Q: What surface of the target does the binder cover?

A: The target is an acylphosphatase from Lactonifactor, possibly just one domain of it. The binder, a nanobody, lies over a short helical stretch, the strand and loop that follow it, and part of a neighbouring strand. Every structure here is computed, as is every verdict on whether a mutation strengthens, weakens or maintains binding.

Q: The target sequence is: MKIRQRLRIMESSNQKDLKIKLFFLADQMGLSGWIQHEAEGIVAAEIQGEEECLNLYLEQSMALYHISKERLICGPAKKGEAAREGLKIG

The starting nanobody is: QVQLVESGGGLVQPGGSLRLSCAASGFTVNNYPMGWFRQDPGKEREFVAALGRRTDIAAYADSVKGRFTISRDNAKNTLYLQMNNPKPEDTAVYYCARSNLGYISEDAREYDYWGQGTQVTVSS

Computed backbone of the complex, before any changes:
Amino acid sequence: MKIRQRLRIMESSNQKDLKIKLFFLADQMGLSGWIQHEAEGIVAAEIQGEEECLNLYLEQSMALYHISKERLICGPAKKGEAAREGLKIG
Amino acid sequence: QVQLVESGGGLVQPGGSLRLSCAASGFTVNNYPMGWFRQDPGKEREFVAALGRRTDIAAYADSVKGRFTISRDNAKNTLYLQMNNPKPEDTAVYYCARSNLGYISEDAREYDYWGQGTQVTVSS
């Protein structure tokens, strides 16, 4: 089932390139949506794809980029109708 | 044995302030993501605010940003919601909740323990 997941991640002081890393992994995994800086120290995203693939994306992102769970905020997952294909970075 | 007890609700005028408390027992508040939700009769519970475990990271619903502040007092094992400049649309039963996740969720379905609720009424 395809879902859309809104995410916010608080950057640590040593992760200036987190947005780009999150974009690269999502692109590698064939996910779509958008990733951007929302404010100083906050990366926001809405990532969509198959639920299992998106769950793996979150797990791998946290492990590969050393994102502690305390820095993650998840919005409710919604059943996804992609308004557009592809992945944007802002 | 886990219990959450909300208090501090009541009638408040628009533009005033009110502080809700959530006394926790059976666990340490700082070790879990904690949230405030609200519910009108006949509607689903709506996310208001959440505070991350062991951090000061907080999330707020857009409708309350800049007006409400979530906090906790670890010595009293108590979660708070400071409600400044309340509006009539903030009228609801407010619930304190605990999640077993390691991160903040704005989805009520991710919260496993709930208080009985406290009524907040903002005069119109």

With each chain numbered sequentially, not by an antibody scheme, how do they meet?

A: The binder's CDR2 loop rests on the target's Met10, Glu70, Arg71 and Ile73. Its CDR3 runs along the target from Lys69 to Pro76, forming backbone hydrogen bonds with the strand and a salt bridge to Arg8. Each mutant is built on the incumbent, the best design so far, and compared with it.

Q: What does aspartate 107 to tyrosine do in CDR3?

A: It is predicted to be severely damaging. Asp107 lies against the target's Pro76, and with tyrosine there the nanobody can no longer be placed reliably. A large ring may be too much beside this target loop.

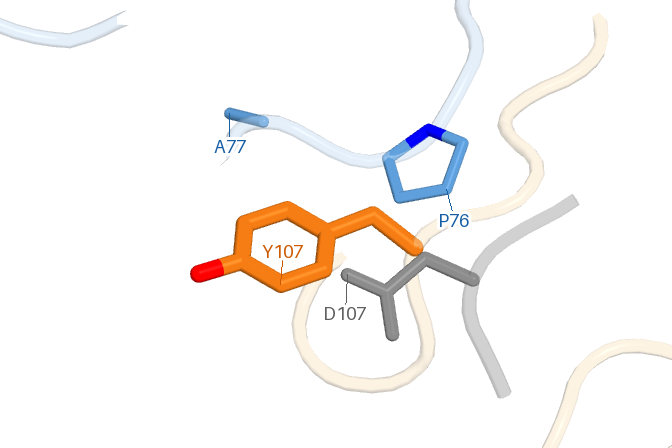
Aspartate 107 to tyrosine near Pro76 and Ala77, with the old side chain gray, the new one orange and target residues blue. Only one of the repeated predictions is pictured each time, with dashes for its possible hydrogen bonds; only those that persist from model to model count as bonds in the text.

Q: And tyrosine 103 to glycine, in the same loop?

A: This too is predicted to be very damaging. Tyr103 packs against the target's Lys69, Leu72 and Cys74, while the mutant has no dependable binding position. Glycine probably leaves that largely nonpolar patch bare and loosens the loop.

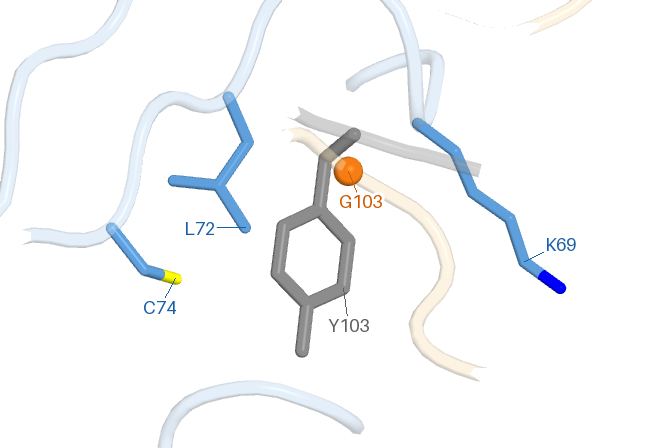
Tyrosine 103 to glycine, with the target's Lys69, Leu72 and Cys74.

Q: What about arginine 53 to lysine in CDR2, with glycine 102 to asparagine and glutamate 106 to aspartate in CDR3?

A: The combination is predicted to be highly damaging. In the incumbent, Arg53 forms a salt bridge with the target's Glu70, Glu106 forms one with Arg8, and Gly102 grazes Lys69 and Glu70. The mutant's placement is uncertain. Lysine and aspartate keep the charges but may lack the reach, though no single mutation can be blamed.

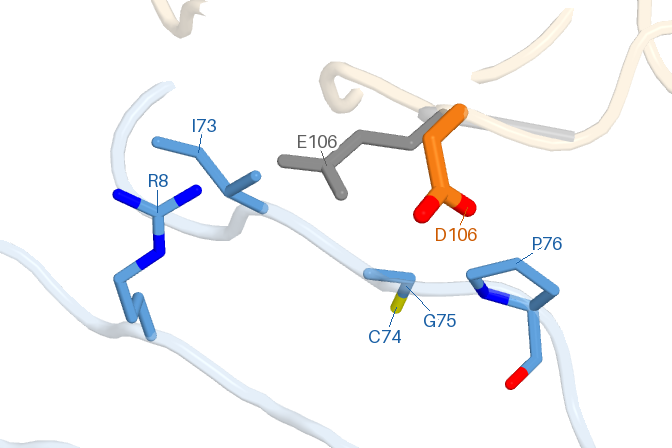
Glutamate 106 to aspartate, overlaid on the earlier pose, near the target's Arg8 and Ile73 to Pro76.

Q: How does glycine 102 to serine fare?

A: Small as it is, it is predicted to be strongly damaging, and no trustworthy complex emerges. Gly102 only brushes the target's Lys69 and Glu70, so its contacts don't explain the loss.

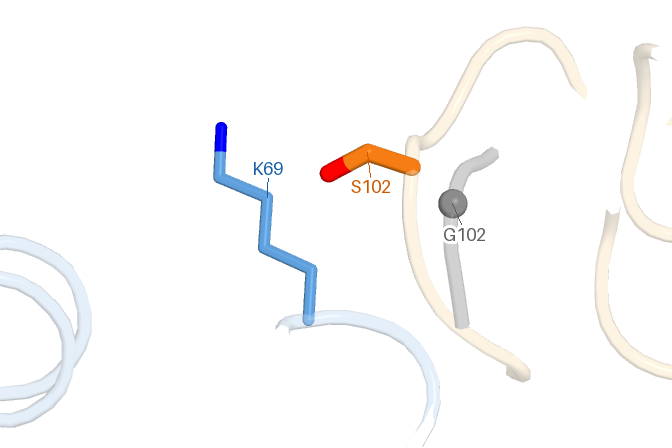
Glycine 102 to serine beside the target's Lys69.

Q: Suppose CDR2 takes arginine 53 to histidine, threonine 55 to asparagine and isoleucine 57 to tyrosine?

A: That set is predicted to be very damaging. Arg53 and Thr55 both lean on the target's Glu70, and Ile57 on Met10 and Arg71. The mutant finds no convincing fit. Histidine, shorter and mostly neutral, is probably a poor partner for Glu70, but the other mutations may matter as much.

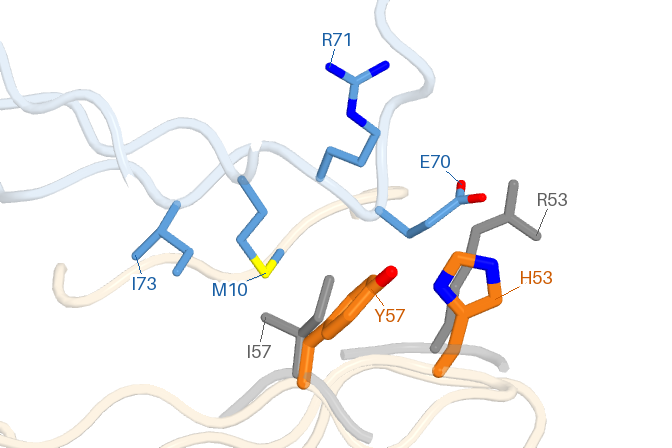
Isoleucine 57 to tyrosine and arginine 53 to histidine, with the target's Met10, Glu70, Arg71 and Ile73.

Q: What happens with tyrosine 103 to threonine?

A: The change is predicted to be severely damaging, and the binding position becomes unclear. Threonine retains a hydroxyl but is presumably too short to span the target's Lys69, Leu72 and Cys74 as the ring does.

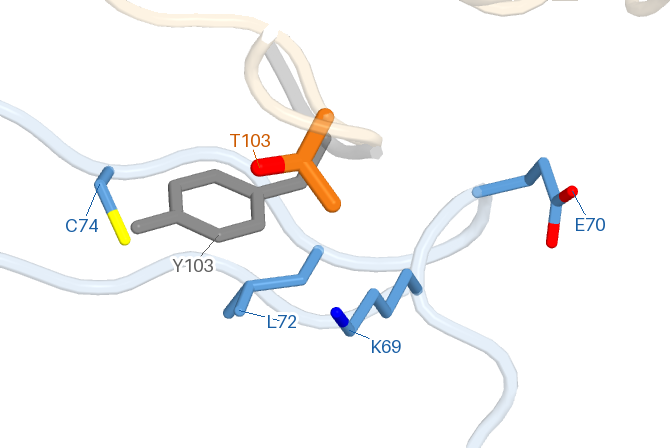
Tyrosine 103 to threonine, overlaid on the earlier pose, with the target's Lys69, Glu70, Leu72 and Cys74.

Q: And isoleucine 104 to tyrosine, glutamate 106 to asparagine and arginine 109 to methionine, all in CDR3?

A: Together they are predicted to be highly damaging. Ile104 hydrogen-bonds through its backbone to the target's Leu72 and Cys74, Glu106 does so to Cys74, and both side chains cover Ile73. Arg109 hardly reaches Ala77. The mutant cannot be positioned with confidence. Asparagine lacks the charge to pair with Arg8, and tyrosine might crowd the paired backbones, but these effects cannot be separated.

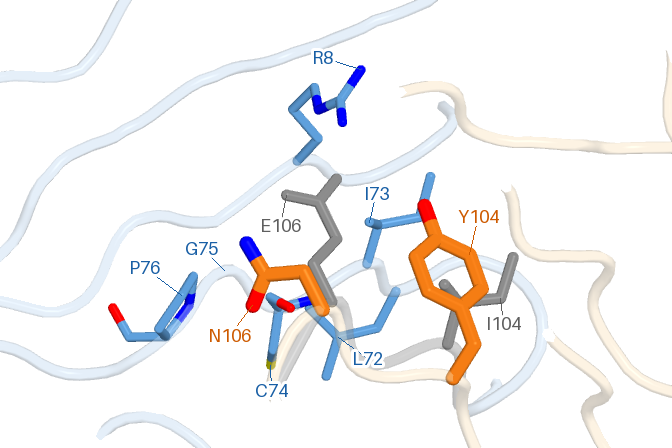
Glutamate 106 to asparagine and isoleucine 104 to tyrosine, overlaid on the earlier pose, with the target's Arg8 and Leu72 to Pro76.

Q: What of arginine 53 to asparagine, isoleucine 57 to arginine and tyrosine 103 to leucine?

A: This mutant is predicted to be very damaging as well, and yields no reliable arrangement. It removes the charge facing the target's Glu70, adds a positive one where Ile57 meets Met10 and Arg71, and takes away the ring over Leu72 and Cys74. Any of these could be responsible.

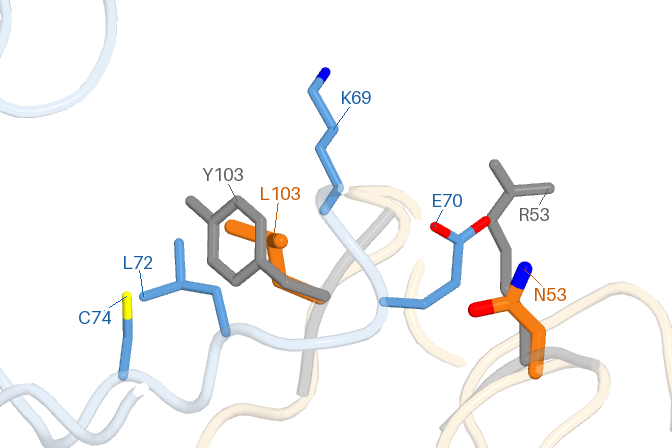
Tyrosine 103 to leucine and arginine 53 to asparagine, overlaid on the earlier pose, with the target's Lys69, Glu70, Leu72 and Cys74.

Q: How about tyrosine 103 to glutamate?

A: It is predicted to be strongly damaging, leaving the placement in doubt. Although glutamate could in principle pair with the target's Lys69, a carboxylate is likely a poor substitute for a ring against Leu72 and Cys74.

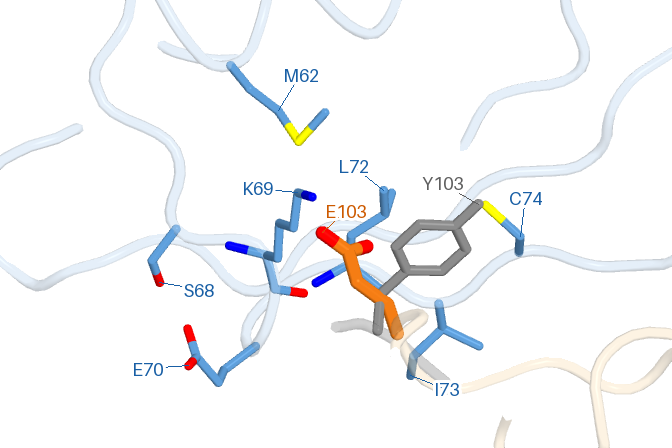
Tyrosine 103 to glutamate, overlaid on the earlier pose, with the target's Met62 and Ser68 to Cys74.

Q: Does alanine 58 to glycine matter in CDR2?

A: It is predicted to be damaging, though less so than the earlier mutants. Ala58 scarcely meets the target's Ile73, yet the glycine mutant has no secure position. Extra backbone flexibility is a possible cause.

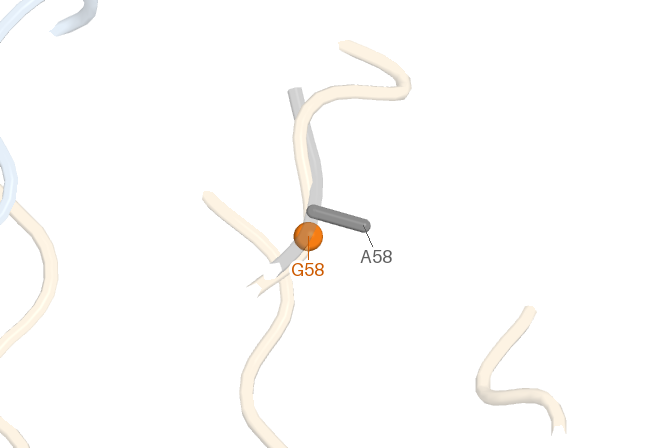
Alanine 58 to glycine, with no target residue near enough to be drawn.

Q: What comes of aspartate 107 to threonine?

A: This is predicted to be advantageous, and the mutant becomes the incumbent. Where Asp107 presses on the target's Pro76, Thr107 only skims Gly75, Pro76 and Ala77. The binder's Ile57 also loses its packing on Arg71, so added contact doesn't account for the gain. A small, neutral residue may suit this spot better than a charge or a bulky ring.

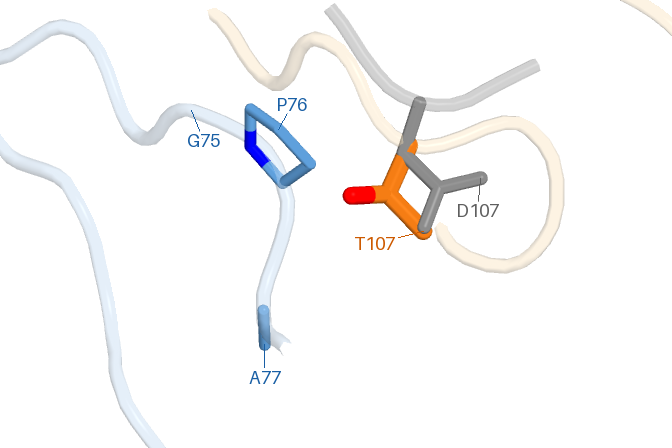
Aspartate 107 to threonine, with the target's Gly75, Pro76 and Ala77.

Q: With Thr107 in place, what does glycine 102 to arginine do?

A: Here it is predicted to be severely damaging. Gly102 lies at the fringe of the target's Lys69 and Glu70, and arginine might seem a natural partner for the glutamate. Yet the mutant settles into no credible complex, for reasons the contacts don't reveal.

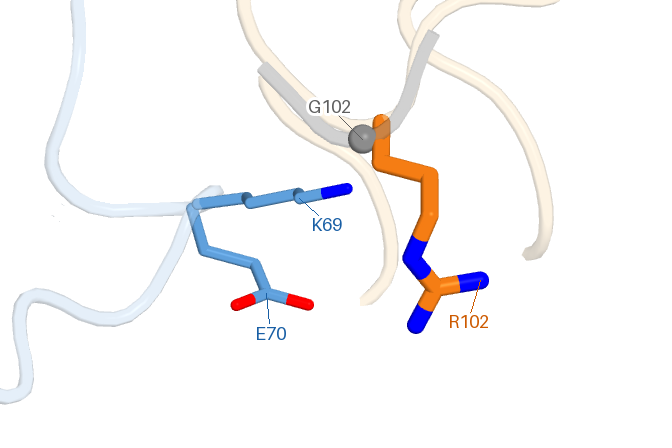
Glycine 102 to arginine, with the target's Lys69 and Glu70.

Q: And serine 105 to threonine in CDR3?

A: That is predicted to be damaging. Either residue makes only glancing contact with the target's Cys74, but the neighbouring Glu106 loses its salt bridge to Arg8 and its packing on Ile73. The branched side chain may nudge the loop out of alignment.

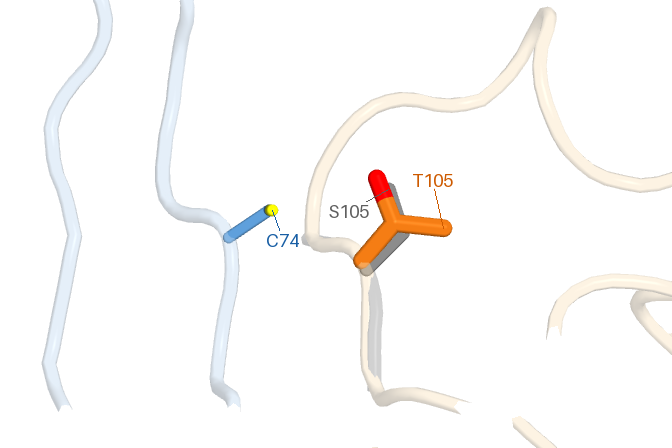
Serine 105 to threonine beside the target's Cys74.

Q: What about tyrosine 103 to valine?

A: Valine is predicted to be highly damaging, with no well-defined complex. It is hydrophobic but probably covers too little of the target's Lys69, Leu72 and Cys74. Taken with glycine, threonine and glutamate, it suggests that the position needs a broad ring.

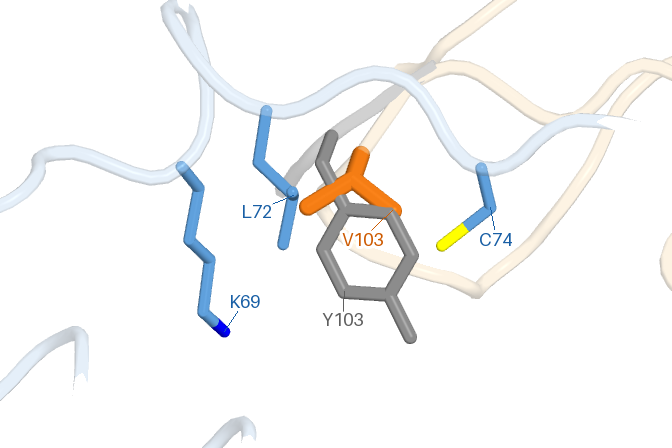
Tyrosine 103 to valine, with the target's Lys69, Leu72 and Cys74.

Q: How do threonine 55 to isoleucine, alanine 58 to isoleucine and glycine 102 to arginine fare together?

A: They are predicted to be advantageous, and all three pass into the new incumbent. Arg102 packs on the target's Lys69 and Glu70 and forms a salt bridge with Glu70. Ile55 keeps threonine's contact with Glu70 and extends to Arg71, which the binder's Ile57 also regains. Ile58, like alanine, only grazes Ile73. Since the arginine is damaging without them, one or both isoleucines may steady an arrangement in which it can reach its partner.

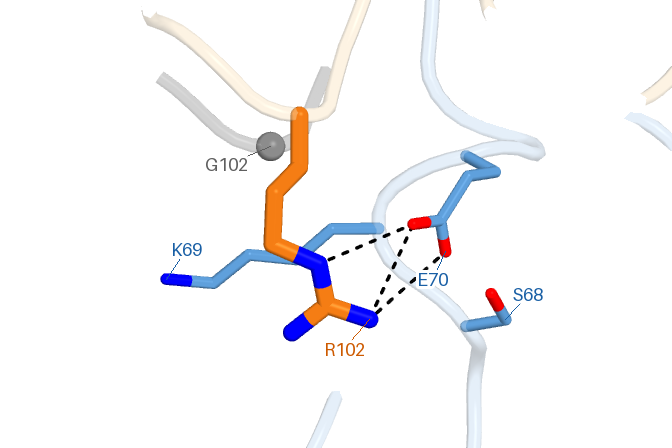
Glycine 102 to arginine, with the target's Ser68, Lys69 and Glu70.

Q: What if only arginine 102 to glycine is then applied?

A: The reversal is predicted to be very damaging. The salt bridge from position 102 to the target's Glu70 disappears, glycine barely reaches Lys69 or Glu70, and Ile55 slips off Arg71. This isolates the arginine as important in this setting: the same residue can hurt or help depending on the rest of the binder.

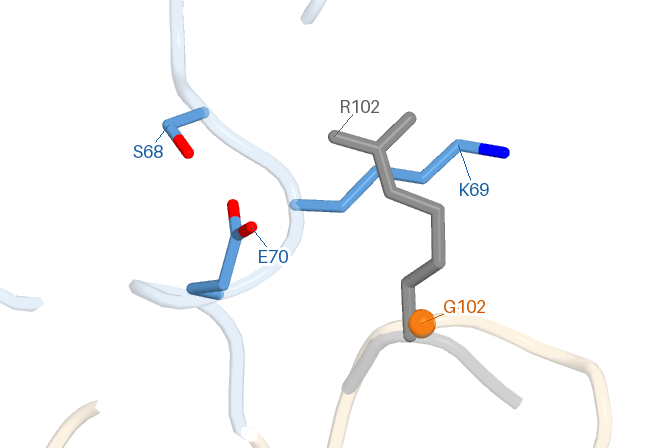
Arginine 102 to glycine, with the target's Ser68, Lys69 and Glu70.

Q: And isoleucine 57 to leucine in CDR2?

A: Leucine is predicted to be advantageous and is carried forward. Both side chains pack on the target's Met10, Arg71 and Ile73, so no new partner explains the gain. Leucine branches farther from the backbone and may fit this greasy patch more comfortably.

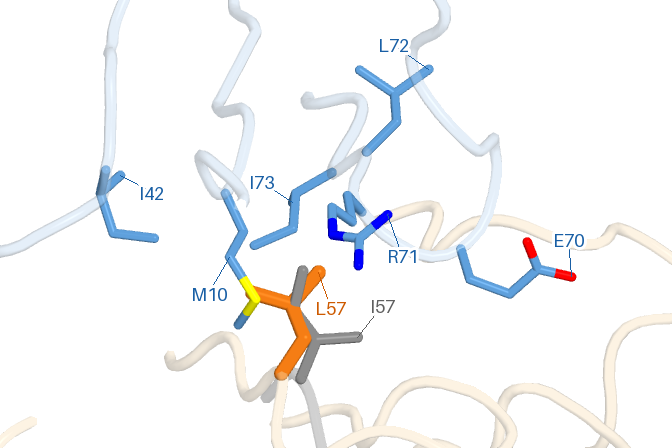
Isoleucine 57 to leucine, with the target's Met10, Ile42 and Glu70 to Ile73.

Q: What about isoleucine 55 to valine, leucine 57 to isoleucine and arginine 102 to glycine?

A: The trio is predicted to be severely damaging. Val55 makes no lasting contact where Ile55 covers the target's Glu70 and Arg71. Ile57 keeps Arg71 and Ile73 but loses Met10, and Gly102 gives up the salt bridge to Glu70. The mutations at 57 and 102 each undo a predicted benefit, so valine's own share is unknown.

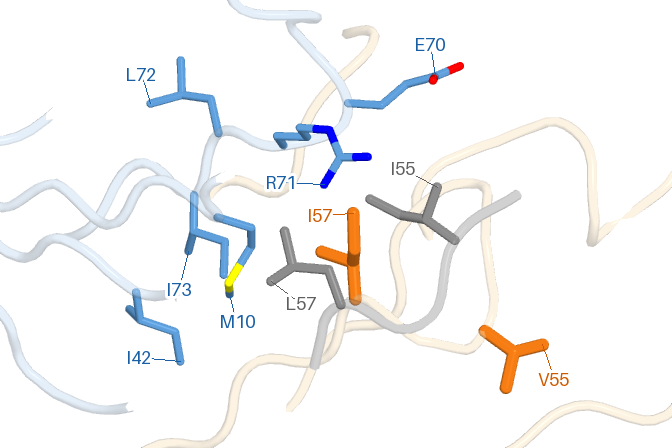
Leucine 57 to isoleucine and isoleucine 55 to valine, with the target's Met10, Ile42 and Glu70 to Ile73.

Q: Which design is best overall?

A: The one with Ile55, Leu57, Ile58, Arg102 and Thr107. It is predicted to bind far better than the starting nanobody, with a confidently modelled interface. Its sequence is: QVQLVESGGGLVQPGGSLRLSCAASGFTVNNYPMGWFRQDPGKEREFVAALGRRIDLIAYADSVKGRFTISRDNAKNTLYLQMNNPKPEDTAVYYCARSNLRYISETAREYDYWGQGTQVTVSS

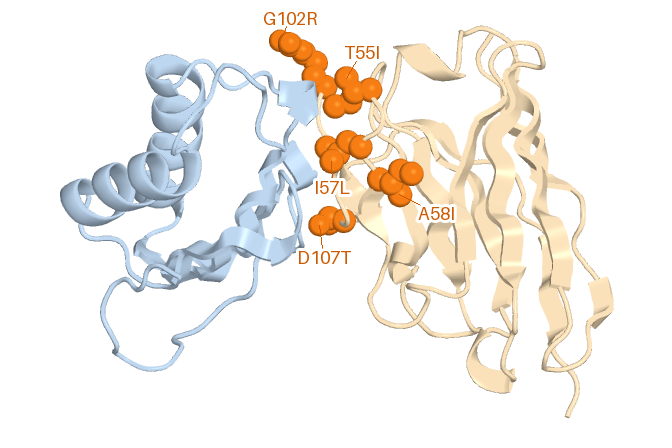
The whole final complex, with the target pale blue, the binder pale orange and side chains that differ from the start as orange spheres.

Q: So what does this target want from a binder?

A: The predictions favor a binder that pairs its backbone with the target's Leu72 and Cys74, here through Ile104 and Glu106, and covers the adjoining nonpolar surface. That means tyrosine at 103 over Leu72 and Cys74, leucine at 57 over Met10, Arg71 and Ile73, and Ala59 and Ile104 against Ile73.

They also favor long, complementary charges, with Arg53 and Arg102 at the target's Glu70 and Glu106 at Arg8. Arg102 helps only in the company of Ile55 and Ile58, and the evidence for positions 53, 104 and 106 comes from combined mutations. At 107, small, neutral threonine is preferred.

The substitutions to avoid, on these predictions, are small or charged residues at 103, tyrosine at 107, threonine at 105, glycine at 58 and serine at 102. Even positions that hardly touch the target can sway the computed outcome.